# Mutational analysis of an antibody Fv designed against an LSM domain-containing protein

Target, an LSM domain-containing protein from Planctomycetota: MGRSVEESLVEELAGLVGRPVVLDTAGSVVYLGTLLKISGAGFWLGDADLHDTSEGHATKEGYILEAKNVGIRVNRKHLFVLRSAVISLSALEDVSDS

Starting Fv, numbered sequentially along each chain: VH: EVQLVESGGGLVQPGGSLRLSCATSGFTFRLSVMSWVRQAPGKGLVWIGEVSANGNYVNYTPSLKDQFTISRDNAKNTLYLQMNSLRAEDTAVYYCTRSFQWFDDSEDFLMPYWGQGTLVTVSS VL: DIQMTQSPSSLSASVGDRVTITCRASQDVDNFVNWYQQKPGKAPKLLIYYADSLESGVPSRFSGSGSGTDFTFTISSLQPEDIATYYCQQLMGLYITFGQGTKLEIK

Co-folded model of the target and the binder:
């Protein structure tokens, strides 16, 4: 049912609040940080890294895996990310070592 | 029917502490972001802070952060406000409110539900 | 922090008048602004959400408009029961903030 699917999605997203997350985009930019708040307009991150992987050495996936293993390289205390900019959201701890 | 019922207000001496409770029913509390808002007599509304649905993060108005602790018990559908080191300017009506419920098609917007408030008076 | 500057702080108007209250946000809040009515001794009541959407059961004489930083709340024909204090609220920021309120009285 649409309501039961909606509740399951809400529960999954609510479970990410307070945890380090990855916000992936269509381009070369990735956002890492602690998910503080979900609003209708987007996502508030704390202790965040706004990172552009357009330089030629690291893949987005490699950068994310490094952050999982070594820690987020904080460059923003608070960061708001527009909902429309994000194509996926996942817990940093769930990133695979493939 | 949605209900939010605050309790625990009353008269308290300066420097004292008080714990407010907000008992809720009629909505999915464990999936809701919950807030406290206060209003001093004759003054405007001041948001104190909010607690995430899972209870893992509490977001306070910065000037109030050291004095207040917001917590929740999802098993009891109850929101709490611990107030410490109270001063006369903390005299206010304290409201419990639901500030956000993600993906509820009947309530896509924040804060349609407020309790009736509980009065805290800080006086010698 | 996003501050909401509401004006006027008070006003008097006659039954049937058009009443306009404004809020200015210190930063762009898109359309994430609500308007509340509060009658003496009562909790605030949501009237307008997302700048211009009327909450269920709210009379059509109430309306809102605006986006970005400038927002307007209008009562098209003031009624005696509209005596109240009105508040705007932004929902975009990390911290929620209200305007300081507008006390509306009948002449």
């Amino acid at each position: 049912m649409g309501r039961s699917v909606e509740e399951s999605l809400v529960e999954e997203l609510a479970g990410l609040v307070g945890r380090p997350v990855v916000l992936d985009t269509a381009g070369s930019v990735v956002y890492l940080g602690t998910l503080l708040k979900i609003s209708g307009a987007g996502f508030w991150l704390g202790d965040a890294d706004l990172h552009d992987t357009s330089e030629g050495h690291a893949t987005k996936e490699g950068y994310i895996l490094e952050a999982k293993n070594v820690g987020i390289r904080v460059n923003r205390k608070h960061l708001f990310v527009l909902r429309s900019a994000v194509i996926s959201l996942s817990a940093l701890e769930d990133v695979s070592d493939s | 029917e949605v209900q939010l019922v605050e309790s625990g207000g009353g008269l308290v001496q300066p420097g004292g502490s008080l714990r407010l409770s907000c008992a809720t029913s009629g909505f999915t509390f464990r999936l809701s972001v919950m807030s406290w808002v206060r209003q001093a007599p004759g003054k405007g509304l001041v948001w104190i802070g909010e607690v995430s649905a899972n209870g893992n993060y509490v977001n306070y108005t910065p000037s109030l952060k050291d004095q207040f602790t917001i917590s929740r018990d999802n098993a009891k559908n109850t929101l709490y406000l611990q107030m410490n080191s109270l001063r006369a300017e903390d005299t206010a009506v304290y409201y419990c409110t639901r500030s956000f419920q993600w993906f509820d098609d009947s309530e896509d917007f924040l804060m349609p539900y407020w309790g009736q408030g509980t009065l805290v008076t800080v006086s010698s | 922090d996003i501050q909401m500057t509401q004006s006027p702080s008070s006003l008097s108007a006659s039954v049937g008048d058009r009443v306009t209250i404004t809020c200015r946000a210190s930063q762009d809040v898109d359309n994430f602004v609500n308007w509340y009515q509060q009658k003496p001794g009562k909790a605030p009541k949501l009237l307008i959400y997302y700048a211009d959407s009327l909450e269920s059961g709210v009379p059509s004489r109430f309306s809102g408009s605006g986006s970005g930083t400038d927002f307007t709340f209008t009562i098209s024909s003031l009624q005696p029961e509209d005596i109240a204090t009105y508040y705007c609220q932004q929902l975009m920021g990390l911290y929620i903030t209200f305007g300081q309120g507008t006390k509306l009285e009948i002449k």

All structures and binding effects were computed, not measured.

## Trial 1

VL L94F, in CDR-L3, improved predicted binding and gave the new working design. Like leucine, the phenylalanine lay against target strand residues L36, K37 and W44 and kept a backbone hydrogen bond to K37, although contact with H78 was lost. The ring may have suited this largely nonpolar surface. Elsewhere, VH L31 reached target E7, VH N56 bonded to the target V17 backbone, and VL M92 lost its backbone bond to target W44.

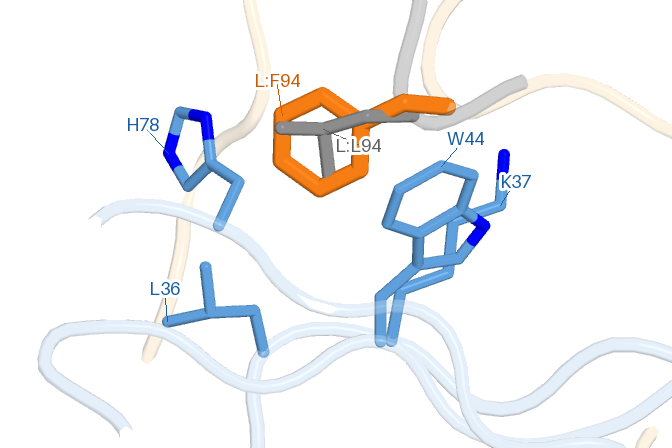
VL L94F beside target L36, K37, W44 and H78, with the old side chain gray, the new one orange and target residues blue. Dashes in these pictures mark polar contacts in a single prediction; the description keeps to bonds found in a majority of the models.

## Trial 2

VH R30Y/L31I/Y57R/F103R sharply reduced predicted binding, and no reliable complex was modelled. R30 had formed a salt bridge with target E11, which tyrosine could not reproduce, while L31 had rested on the same helix. The new arginines replaced rings that had touched target L36 and L13, so charge beside nonpolar surface may also have contributed.

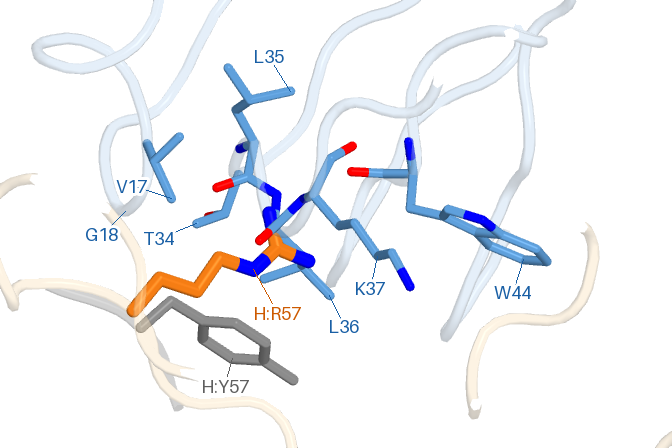
VH Y57R, laid onto the earlier pose, near target V17, L36 and K37.

## Trial 3

With VH R30F/E50S/F103M/D104P, predicted binding was greatly reduced and the placement of the Fv became uncertain. The mutations removed the charges that had paired VH R30 with target E11 and VH E50 with target K37, a plausible cause. They also altered CDR-H3, replacing a ring that touched target L13 and putting proline at a position without stable contact.

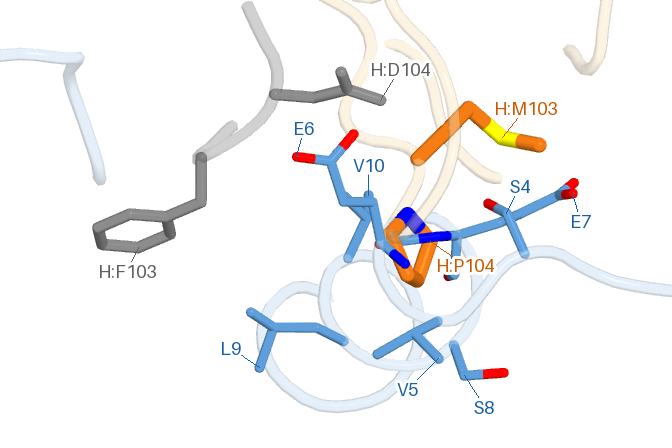
VH F103M/D104P, laid onto the earlier pose, near target residues S4 to V10.

## Trial 4

VH F103W with VL F32P/F94Q/I96P also left predicted binding much reduced, without a dependable pose. VL F32 had covered target loop residues G40 and A41, and VL F94 had lain against target L36, K37 and W44. Losing both rings probably cost nonpolar contact, and the prolines may have distorted their loops.

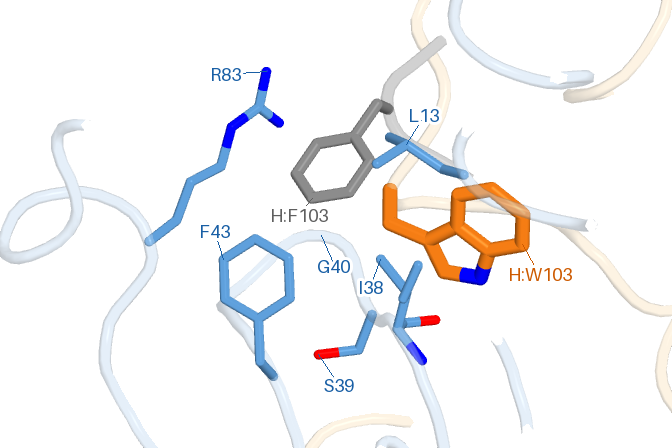
VH F103W, laid onto the earlier pose, near target L13, I38, F43 and R83.

## Trial 5

VH F103M alone left predicted binding essentially unchanged and was not retained. Methionine touched target V10 where phenylalanine had touched L13, apparently trading one nonpolar helix contact for another. VH W102 gained contact with target S39, and VH L31 lost target E7. This mutation was therefore unlikely to explain trial 3 by itself.

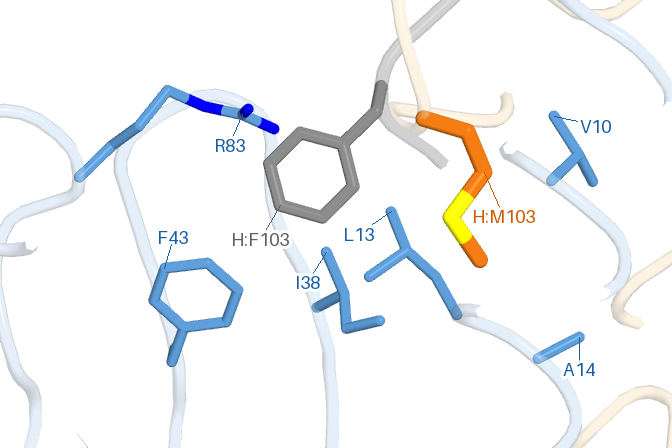
VH F103M among target V10, L13, A14, I38, F43 and R83.

## Trial 6

Predicted binding was strongly reduced by VH N54F/Y57H with VL F32S/G93M, and the modelled arrangement was unreliable. In CDR-H2, N54 had hydrogen-bonded to the backbone of target A14 and V17, which a phenylalanine side chain cannot do. The other mutations shrank the rings touching target L36, G40 and A41 and added bulk where VL G93 had bonded to target K37. Their separate effects were unresolved.

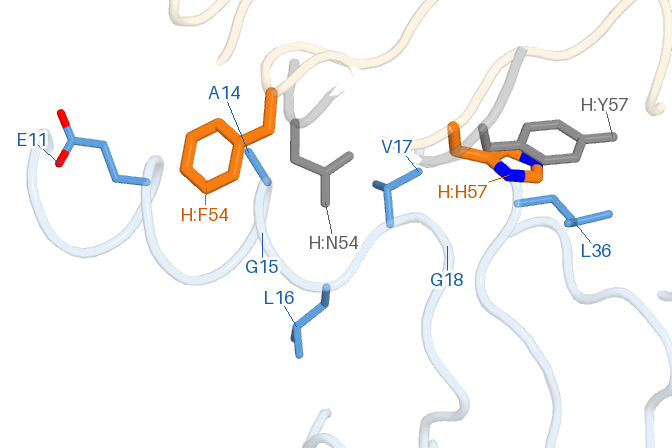
VH N54F/Y57H near target A14, V17, G18 and L36.

## Trial 7

VH N59Y with VL I96W caused a large reduction in predicted binding and yielded no trustworthy pose. Both original residues had only grazed target K37. Large aromatic side chains may have crowded this lysine, which was already held by VH E50 and the CDR-L3 backbone.

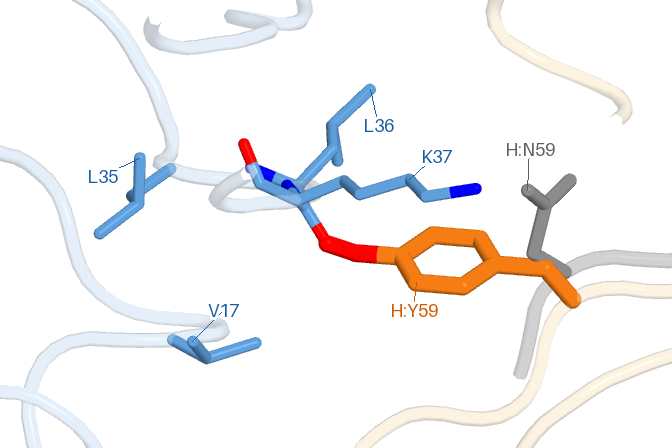
VH N59Y near target V17, L35, L36 and K37.

## Trial 8

For VH R30Q/S52T/F100M with VL F94H, predicted binding was again much reduced, and the complex could not be placed with confidence. Glutamine lacked the charge to pair with target E11, and histidine brought a more polar ring to target L36 and W44; either could have mattered. VH S52 had touched target V17, whereas VH F100 had made no persistent contact.

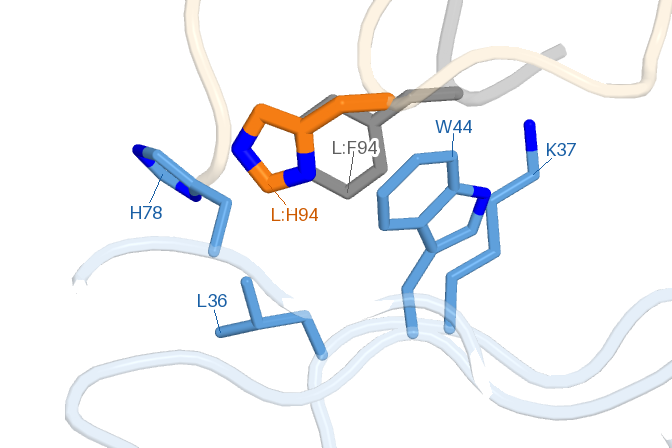
VL F94H beside target L36, K37, W44 and H78.

## Trial 9

VH N59E/W102V/F103W with VL F94T markedly reduced predicted binding and left the pose undetermined. Threonine probably covered less of target L36 and W44 than phenylalanine had. VH W102 had only brushed target I38 in the working design, and any benefit from an acid near target K37 could not be assessed.

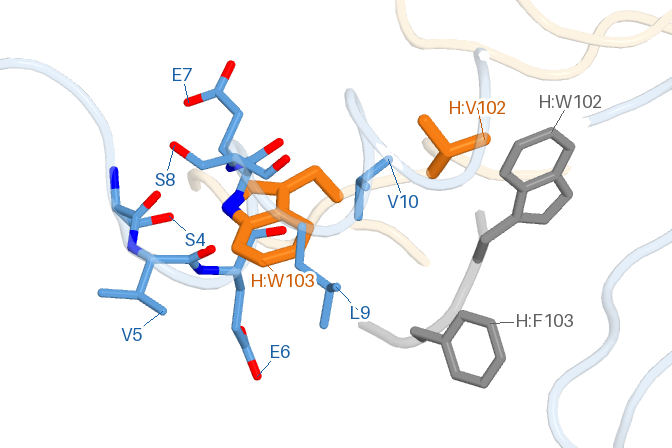
VH W102V/F103W, laid onto the earlier pose, near target residues S4 to V10.

## Trial 10

VH N59Q/F100W/D104N with VL F32N reduced predicted binding. VH Q59 gained a hydrogen bond to target K37, but VL G93 lost its own. VL N32 only skimmed target G40 and A41, suggesting that the ring had covered this loop better. VH N104 lightly touched target L9 and R83, and VH W100 made no stable contact. New contacts from VH W102 to target S39 and VL F94 to target H78 evidently did not compensate.

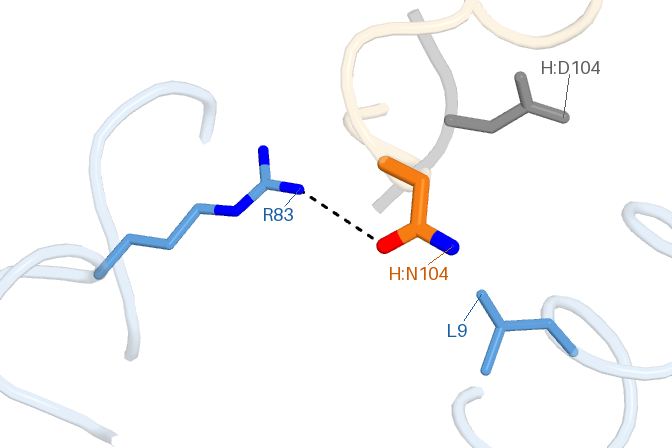
VH D104N near target L9 and R83, with the old binder laid onto the new pose.

## Trial 11

VH Y57V/D104Y improved predicted binding, and both mutations entered the working design. Valine kept the contact with target L36 and added V17, consistent with a compact nonpolar side chain fitting between them. Y104, like the aspartate, made no steady contact, although VH F109 now reached target E7. Removing a negative charge from CDR-H3 may have helped near the acidic target helix, but neither mutation was tested alone.

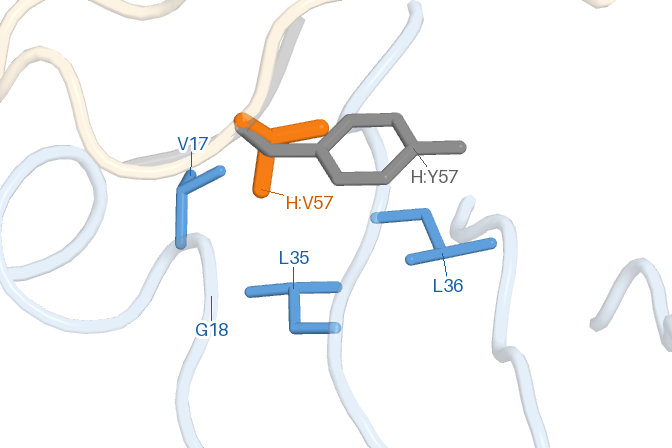
VH Y57V beside target V17, G18, L35 and L36.

## Trial 12

Combining VH L31N/Y104F/F109Y with VL F94Y greatly reduced predicted binding. The pose shifted: VH N31 kept target E11 but lost E7 and V10, while VH Y109 moved from those residues to target R3, S4 and V5. VL Y94 lost target L36 and its backbone bond to K37. The VH R30 salt bridge to target E11 and the VH N54 bond to target A14 also disappeared. These losses apparently outweighed new contacts from VH F104 to target F43 and R83 and from CDR-H2 to target G18.

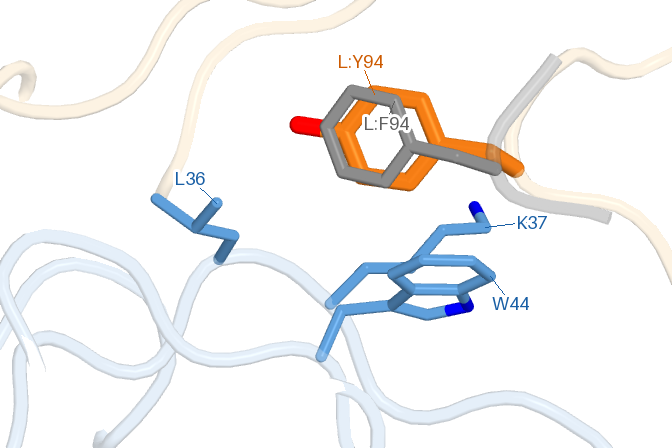
VL F94Y beside target L36, K37 and W44.

## Trial 13

VH D105P made no appreciable difference to predicted binding and was not carried forward. The CDR-H3 aspartate had sat near the like charge of target E6, and proline replaced this with a packing contact. The contacts did not explain why that brought no gain.

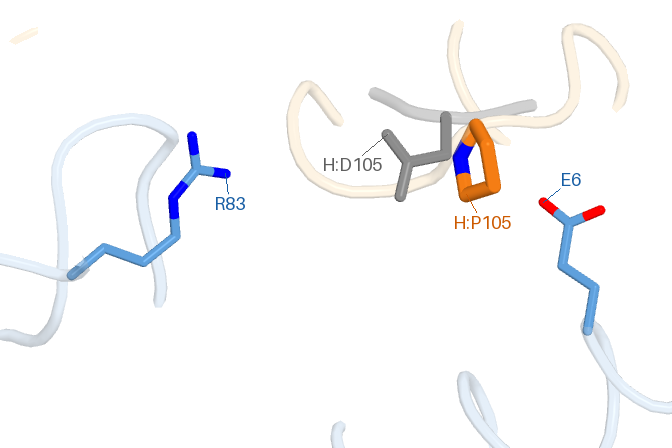
VH D105P near target E6 and R83.

## Trial 14

After VH R30D with VL G93P, predicted binding was substantially reduced. The charge reversal turned an unfavorable approach to target R3 into a salt bridge, but sacrificed the bridge to target E11. Proline, like glycine, only grazed target K37 and W44, while neighboring VL F94 lost its packing against K37. Either the lost E11 pairing or a constrained CDR-L3 could have been responsible.

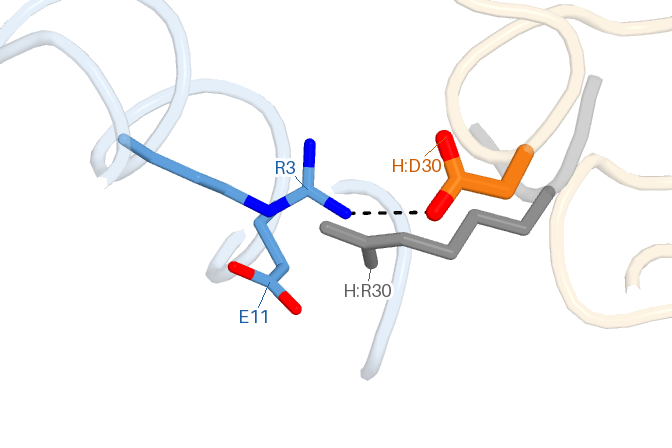
VH R30D near target R3 and E11.

## Trial 15

VH F109V with VL L91Q/M92R/G93K led to heavily reduced predicted binding. VH V109 no longer reached target E7 and V10, VL Q91 lost a faint contact with target S39, and VL R92 kept target F80 but lost A41. VL K93 gained nothing over glycine. Less nonpolar contact and added positive charge near target K37 were both plausible causes.

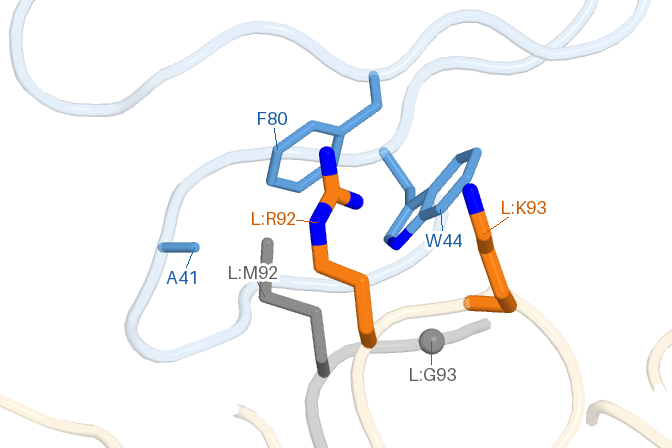
VL M92R/G93K near target A41, W44 and F80.

## Trial 16

VH W102S with VL F32Y/F94L/I96D improved predicted binding and became the working design. VL D96 formed a salt bridge with target K37, which isoleucine had only brushed. VL Y32 still covered target G40 and A41 and added a hydrogen bond to the G40 backbone. VH S102 also bonded there, giving up the tryptophan's contacts with target I38 and S39. The restored VL L94 regained target H78. Elsewhere, VH N59 bonded to the target L36 backbone and VH F103 to target R83, while VH F109 lost target E7. The added polar pairings plausibly drove the gain, but no mutation was isolated.

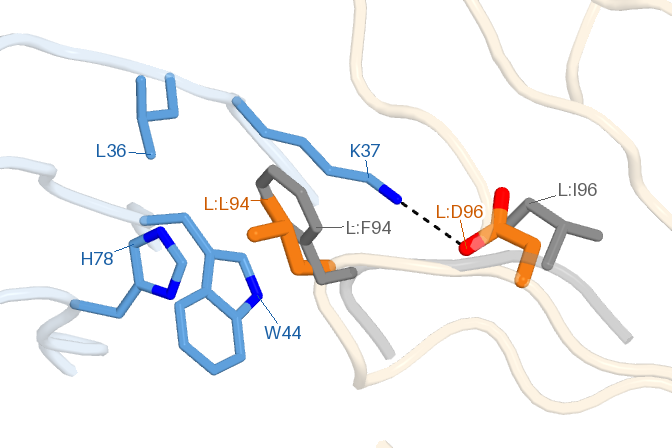
VL F94L/I96D beside target L36, K37, W44 and H78.

## Final design and target preferences

The best design came from trial 16 and carried VH Y57V/W102S/D104Y and VL F32Y/I96D, with VL L94F reverted. Its interface was modelled confidently, and predicted binding was greatly improved over the start.

Final sequence: VH: EVQLVESGGGLVQPGGSLRLSCATSGFTFRLSVMSWVRQAPGKGLVWIGEVSANGNVVNYTPSLKDQFTISRDNAKNTLYLQMNSLRAEDTAVYYCTRSFQSFYDSEDFLMPYWGQGTLVTVSS VL: DIQMTQSPSSLSASVGDRVTITCRASQDVDNYVNWYQQKPGKAPKLLIYYADSLESGVPSRFSGSGSGTDFTFTISSLQPEDIATYYCQQLMGLYDTFGQGTKLEIK

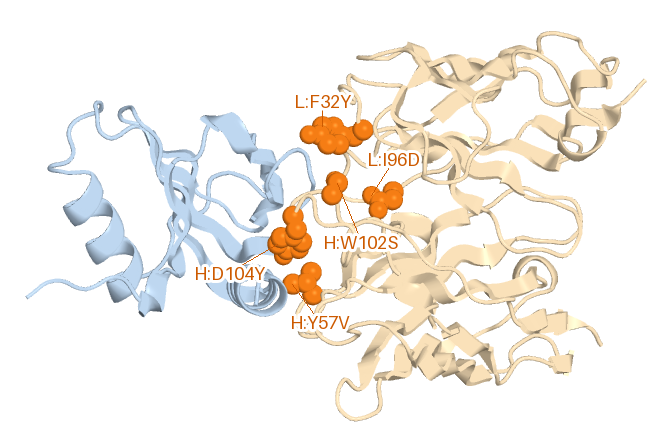
The final complex, with the target pale blue, the binder pale orange and side chains differing from the start as orange spheres.

On the target strands, the predictions favored acids at VH 50 and VL 96 around target K37, with the VL G93 and L94 backbone also bonding to it. Target L36, W44 and F80 suited nonpolar partners: leucine or phenylalanine at VL 94, methionine at VL 92 and valine at VH 57.

On the target helix, the favored design paired VH R30 with E7 and E11 and covered V10 and L13 with VH L31, F103, Y104 and F109. Exposed target backbone suited hydrogen-bonding side chains, namely VH N54, N56 and N59 at A14, V17 and L36, and VH S102 and VL Y32 at G40.

The predictions disfavored variants that removed the VH R30 charge, lost the ring at VL 32, made VL 94 more polar, replaced VL G93 or crowded target K37 with aromatics at VH 59 and VL 96. These cautions remained tentative because each came from combined mutations.